User: The target is aspartate 1-decarboxylase from Gynuella sunshinyii.

Target sequence: MLKAKLHQARVTHSMTDQEGACAIDGNLLDMAGLREYEQVHIYNLESGKRFITYVVRGEEGSNIISVNSADAHKTRVGDRIVICAYGYLKDKDLDGFKPRMLYLNTDNTVSHTSNSIPVKSS

Starting minibinder: SEMVRSFVESLEGMDEDQARAILFIVKHIKKKENPTEDEKEILKYLKRHPYRLFADKSVLDEVLKALN

The two are predicted to dock like this:
Amino acid sequence: MLKAKLHQARVTHSMTDQEGACAIDGNLLDMAGLREYEQVHIYNLESGKRFITYVVRGEEGSNIISVNSADAHKTRVGDRIVICAYGYLKDKDLDGFKPRMLYLNTDNTVSHTSNSIPVKSS
Amino acid sequence: SEMVRSFVESLEGMDEDQARAILFIVKHIKKKENPTEDEKEILKYLKRHPYRLFADKSVLDEVLKALN
């Protein structure tokens, strides 16, 4: 089950010489209800690539989203990404479940939030 | 705790990017003067299962070094 999403985050740092993990501004983590060391899926909207990593807490107020991968070809500074965390839910918890979705501006400030998956109607 | 359990469950079937992220996390926690109880539990779990968890020999060697 999708638990949290940071939509169209912009990669601010990509360090190929360091071991991995994804550092995210602690204020964004708190708003999304994400814990440090949580597994996330990163979808790169520029390259179409997807990979799995773990979150570490970045400086609060920095707006940093640093993707530190051994393979620089997976992300570059300025790329638009979607960061998704999935949780395991028991059936009894599904009735009250509300994902936390952050929709980000180009500077990684929060434009708006949602607790429901959008449903398109035409 | 829920965080430790979720983290441990995520270790099954790791690829290289995940393994290197775990190595970074080990080093990150080891640098702390006052790691949380959850962080201590993460390190403890990794110390018990390194050969099962890390297939890449170079990453395994670095994890073992960092855990000491």

All structures and binding changes here are computed, not measured.

Is it true that D17Y, L23R and I25Y together leave predicted binding unaffected?

Reply: No, predicted binding drops sharply. In the starting binder, our template, Asp17 bonds to the target's Ser69 and Lys74, Leu23 touches its Glu19, and Ile25 rests against its Tyr37 and Tyr54. The mutant has no reliable pose; the larger side chains may not fit.

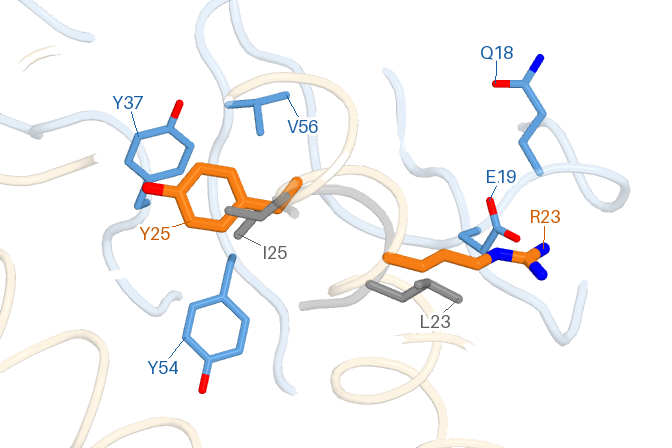
I25Y and L23R overlaid on the template's pose near target Glu19, Tyr37 and Tyr54, with old side chains gray, new ones orange and target residues blue. These views use one predicted model apiece and draw its polar contacts as dashes; the discussion ignores those that don't recur across predictions.

User: Say we engineer in R20I, A21T and F24I. Gain, loss or no real change?

Reply: A predicted loss, with uncertain docking. In helix 2, Arg20 only grazes the target, but Ala21 meets target Ala21 and Tyr54, and Phe24 covers target residues 19–21 and Val56. Branched replacements may fit poorly there.

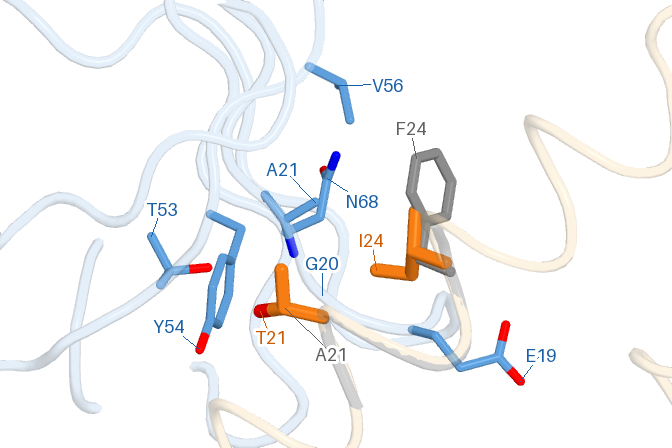
A21T and F24I overlaid on the template's pose near target Ala21, Tyr54 and Val56.

User: Rate Q18R, K27N, K32R and E62Q together: positive, negative or null for affinity?

Reply: Null, by prediction, so the template stays. Arg18 keeps Gln18's packing against target Ile52 and Tyr54. The binder trades Lys27's salt bridge to Glu19 for Arg32's to Glu36, sheds a likely Glu62–Glu19 repulsion and loses Asp17's hydrogen bond. These changes may cancel.

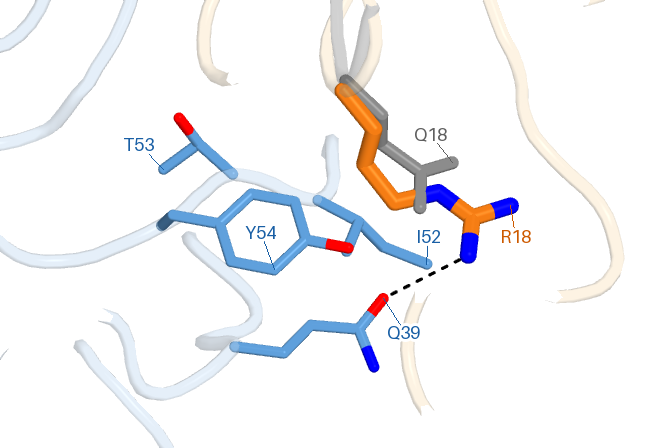
Q18R beside target Ile52 and Tyr54.

User: True or false: the M3F, S6M, D17I mutant binds less tightly than the template.

Reply: False; it is predicted to bind more tightly and becomes the template. Phe3 keeps methionine's contacts with target Arg35 and Tyr37 and adds Glu38, while Met6 just brushes the target. Ile17 exchanges aspartate's polar bonds for packing against target Phe51, and binder Asp38 now pairs with Arg35. Added nonpolar contact may help, though no single edit can take the credit.

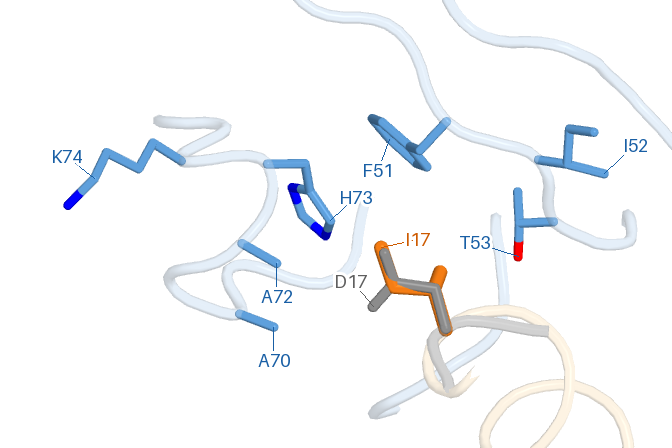
D17I near target Phe51, Ala70 and His73.

User: Choose one label for H28R: beneficial, detrimental or neutral.

Reply: Beneficial, in the prediction, and it is carried forward. His28, in helix 2, hydrogen-bonds to target Glu36 and touches Tyr37. Arginine forms a salt bridge with Glu36, lies against Val56 and hydrogen-bonds to Arg57's backbone. Its reach and positive charge probably suit this acidic spot.

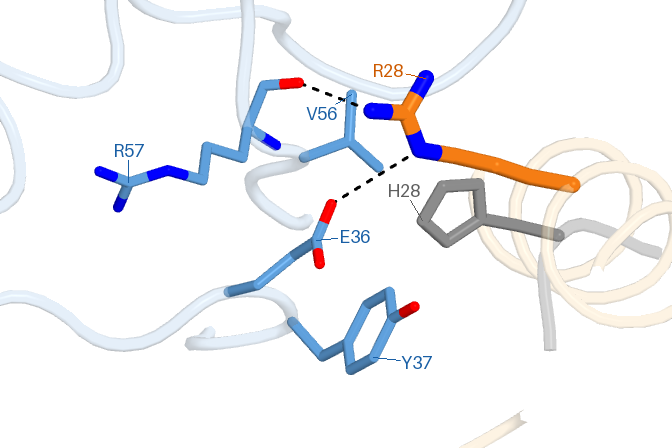
H28R among target Glu36, Tyr37, Val56 and Arg57.

User: Would A55K leave predicted binding unaffected?

Reply: Yes, essentially. Neither alanine nor lysine holds a target contact from this binder loop. Binder Leu11 settles against target Tyr54 without evident benefit, and the template stays.

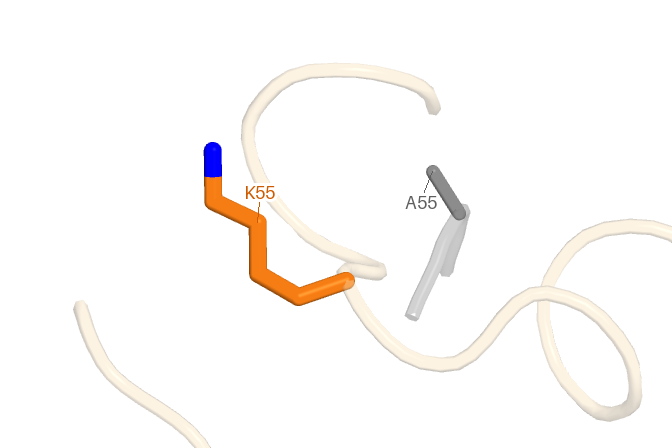
A55K, with no target residue close enough to draw.

User: Suppose we introduce S10M, I25L and R28K. Gain, loss or no real change?

Reply: A large predicted loss, without a dependable pose. Methionine lacks the hydroxyl of binder Ser10, which hydrogen-bonds to target Tyr54. Leucine reshapes a contact with Tyr37, Tyr54 and Val56, and lysine offers fewer hydrogen bonds than Arg28. Any could contribute.

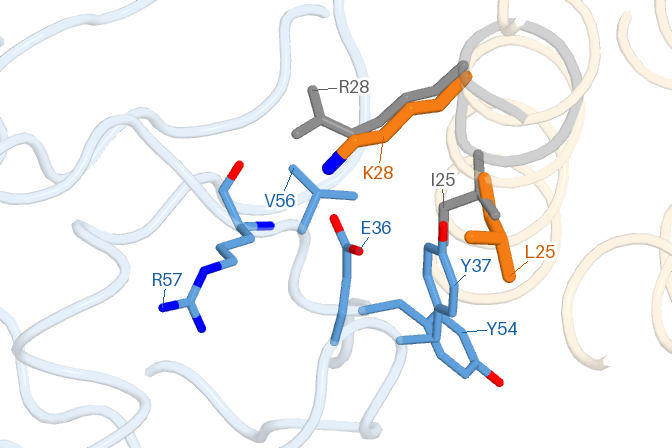
R28K and I25L overlaid on the template's pose near target Glu36, Tyr37 and Val56.

User: How would you rate F7I, A21Q and I25M together for affinity?

Reply: Strongly negative, the prediction says, and the pose is unreliable. Binder Phe7, Ala21 and Ile25 all touch target Tyr54, and Phe7 and Ile25 also meet Tyr37. Removing a ring and lengthening two side chains may spoil a close fit.

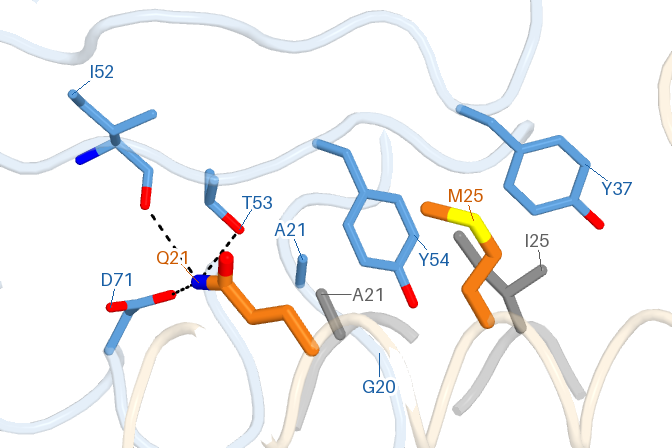
A21Q and I25M near target Ala21, Tyr37 and Tyr54.

User: True or false: the L11Y, I25M, R28K, E39Q mutant binds less tightly.

Reply: True, it is predicted to bind far less tightly, with no convincing placement. Binder Leu11 only skims target Tyr54, but Ile25 and Glu39 both contact Tyr37, and Arg28 pairs with Glu36. Chemically similar replacements may not suffice here, though their effects cannot be separated.

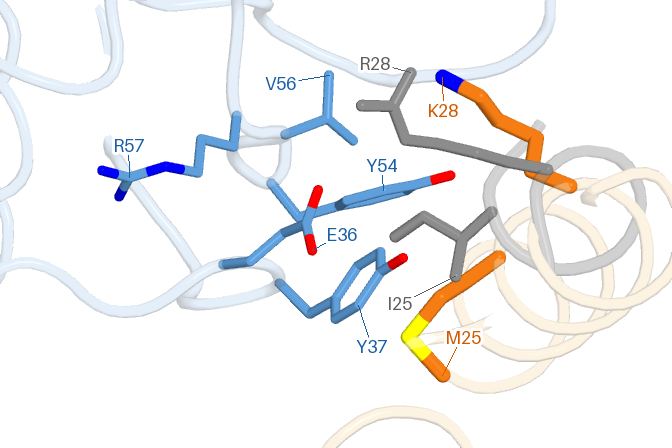
I25M and R28K near target Glu36, Tyr37 and Val56.

User: Pick a label for Q18Y, A21V and F24K together: beneficial, detrimental or neutral.

Reply: Highly detrimental, as modelled, with docking unresolved. Binder Gln18 and Ala21 both sit against target Tyr54, where extra bulk may crowd. Lysine also puts a charge where Phe24 covers the target's nonpolar Ala21 and Val56.

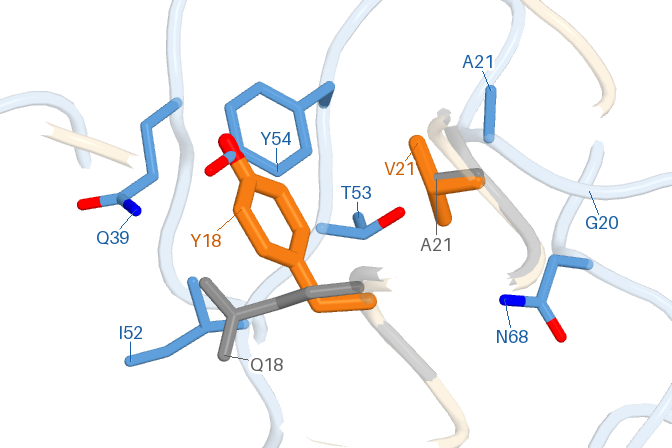
Q18Y and A21V overlaid on the template's pose near target Ile52 and Tyr54.

User: Is it true that E16D, A55K, D56N and S58E together leave predicted binding unaffected?

Reply: No, predicted binding rises, making this the template. None of these positions holds a target contact before or after. Elsewhere, binder Leu11 meets target Tyr54, Ile17 gains packing and a backbone hydrogen bond with Asn68, and Phe24 leaves Glu19. The effect seems indirect, and the contacts don't reveal which edit matters.

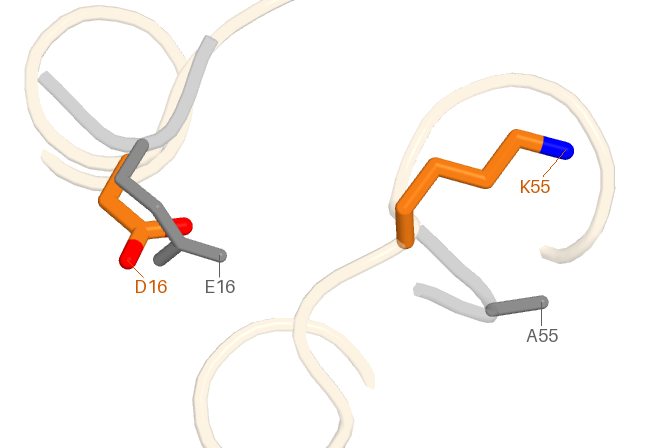
E16D and A55K, with no target residue close enough to draw.

User: Say we make E39S. Gain, loss or no real change?

Reply: A large predicted loss. Glu39, in helix 3, leans on target Tyr37 and hydrogen-bonds to it; serine hardly reaches it. The binder's Leu11–Tyr54 and Ile17–Asn68 contacts also vanish. Holding Tyr37 apparently outweighs glutamate's unfavorable closeness to target Glu36.

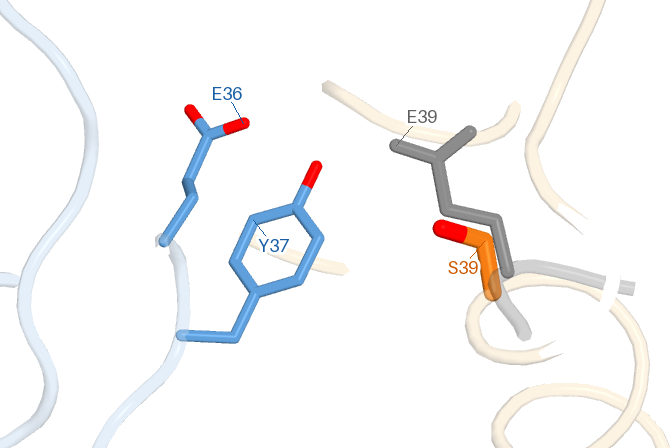
E39S beside target Glu36 and Tyr37.

User: Rate I17E as positive, negative or null for affinity.

Reply: Negative, by prediction. Ile17, in helix 2, nestles against target Phe51, Asn68, Ser69, Ala70 and His73. Glutamate hydrogen-bonds to Ser69 and Ala70's backbone and forms a salt bridge with Lys74, but gives up most of that packing. Exposed polar bonds compete with water and probably fail to compensate.

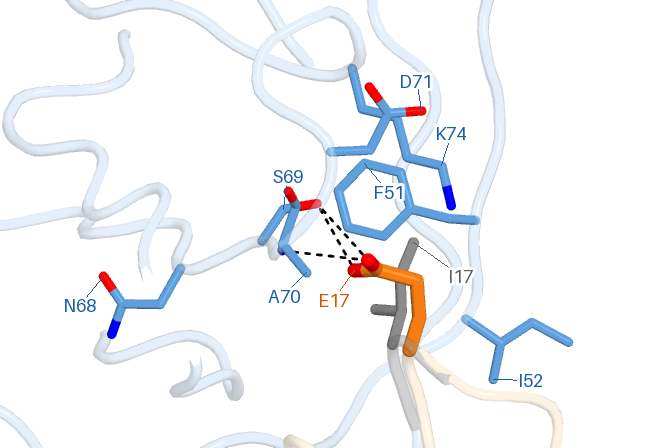
I17E near target Phe51, Ser69, Ala70 and Lys74.

User: True or false: the L11G, D38L, E39R mutant binds less tightly.

Reply: True; predicted binding is much weaker and the pose doubtful. Glycine removes the side chain touching target Tyr54, leucine cannot keep Asp38's salt bridge to target Arg35, and arginine replaces the glutamate holding Tyr37. All may contribute.

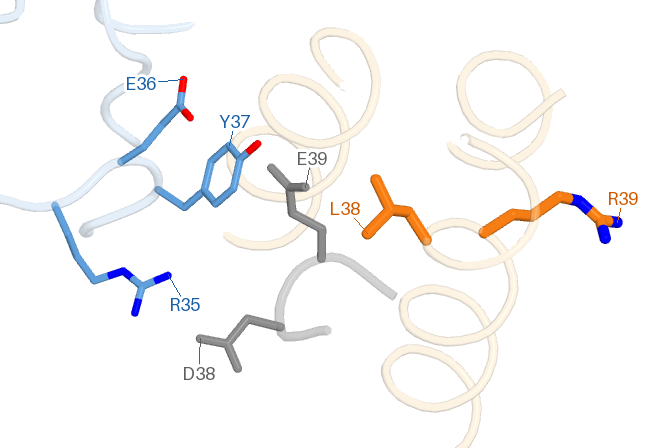
E39R and D38L overlaid on the template's pose near target Arg35, Glu36 and Tyr37.

User: Is F3Y beneficial, detrimental or neutral?

Reply: Detrimental, in the prediction. Phe3, in helix 1, lies against target Arg35, Tyr37 and Glu38. Tyrosine keeps Arg35 and hydrogen-bonds to Glu36's backbone, but loses the other two. Binder Ser10 also shifts toward target Gln39, and Ile17 leaves Asn68. Satisfying the hydroxyl may pull the ring out of place.

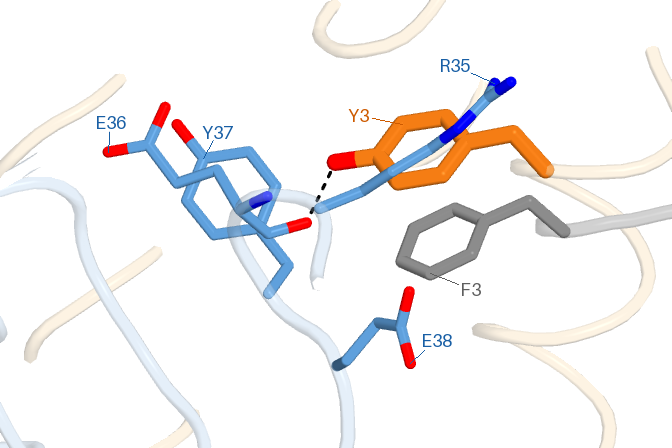
F3Y beside target Arg35, Glu36, Tyr37 and Glu38.

User: Would Q18N, R20T and R28A together leave predicted binding unaffected?

Reply: No, it is predicted to fall steeply, with no trustworthy pose. All three shorten binder side chains: Gln18 reaches target Ile52 and Tyr54, Arg20 the 17–19 loop, and Arg28 Glu36. Losing Arg28's salt bridge is a plausible contributor.

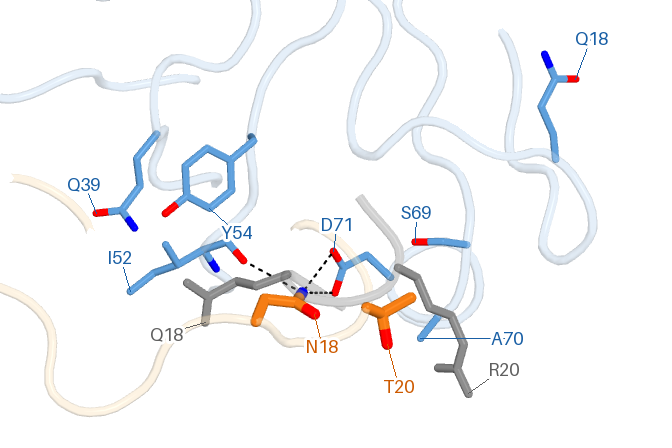
R20T and Q18N near target Gln18, Ile52 and Tyr54.

User: Say we introduce F3M, I22L, L23Y and I29M. Gain, loss or no real change?

Reply: A large predicted loss, with uncertain placement. Binder Phe3 and Ile29 touch target Tyr37, Ile22 touches Tyr54, and Leu23 touches Glu19. The replacements remain largely hydrophobic, suggesting that shape matters too.

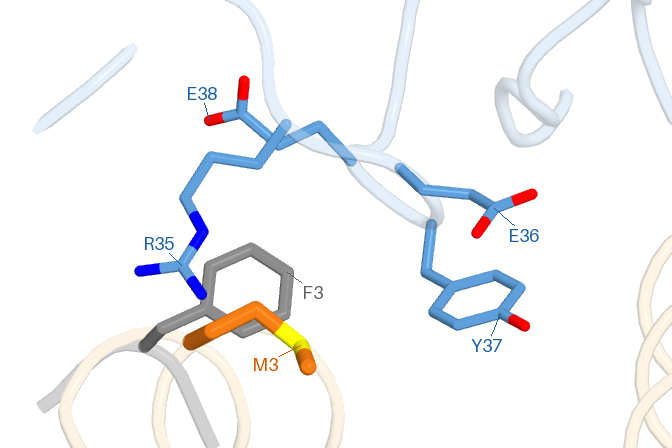
F3M near target Arg35, Tyr37 and Glu38.

User: Rate F3H, S10Y and A21P together for affinity.

Reply: Strongly negative, as computed, and no clear pose emerges. Histidine makes the ring beside target Tyr37 more polar, tyrosine may crowd Ser10's place against target Tyr54, and proline may distort helix 2. Their shares are unknown.

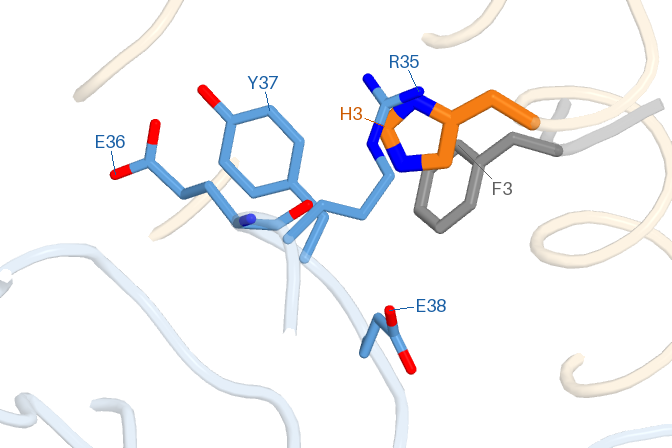
F3H overlaid on the template's pose near target Arg35, Tyr37 and Glu38.

User: Which design comes out best, and what does this target want?

Reply: The best carries M3F, S6M, E16D, D17I, H28R, A55K, D56N and S58E. It is predicted to bind far better than the start, with a confidently modelled interface.

Final sequence: SEFVRMFVESLEGMDDIQARAILFIVKRIKKKENPTEDEKEILKYLKRHPYRLFKNKEVLDEVLKALN

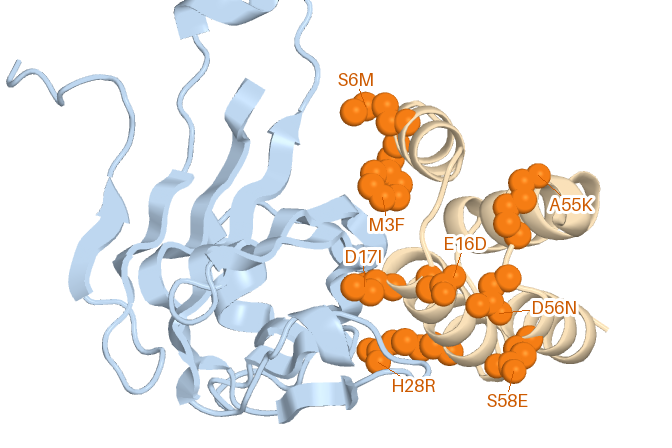
The final complex, with the target pale blue, the binder pale orange and side chains that differ from the start as orange spheres.

The predictions favor close, mostly nonpolar packing around the target's Tyr37, Tyr54 and Val56. Binder Phe7, Leu11, Ala21, Ile22, Phe24, Ile25 and Ile29 supply it, with Ser10 and Gln18 also against Tyr54. These were changed only in combinations, so their individual needs remain uncertain.

Single edits give clearer guidance on the binder. The predictions favor phenylalanine over tyrosine at 3, hydrophobic isoleucine over glutamate at 17, arginine over histidine at 28 to reach target Glu36, and glutamate over serine at 39 to hold Tyr37. They argue against crowding or reshaping the core around binder positions 21 and 25, and against trading good packing for extra polar bonds.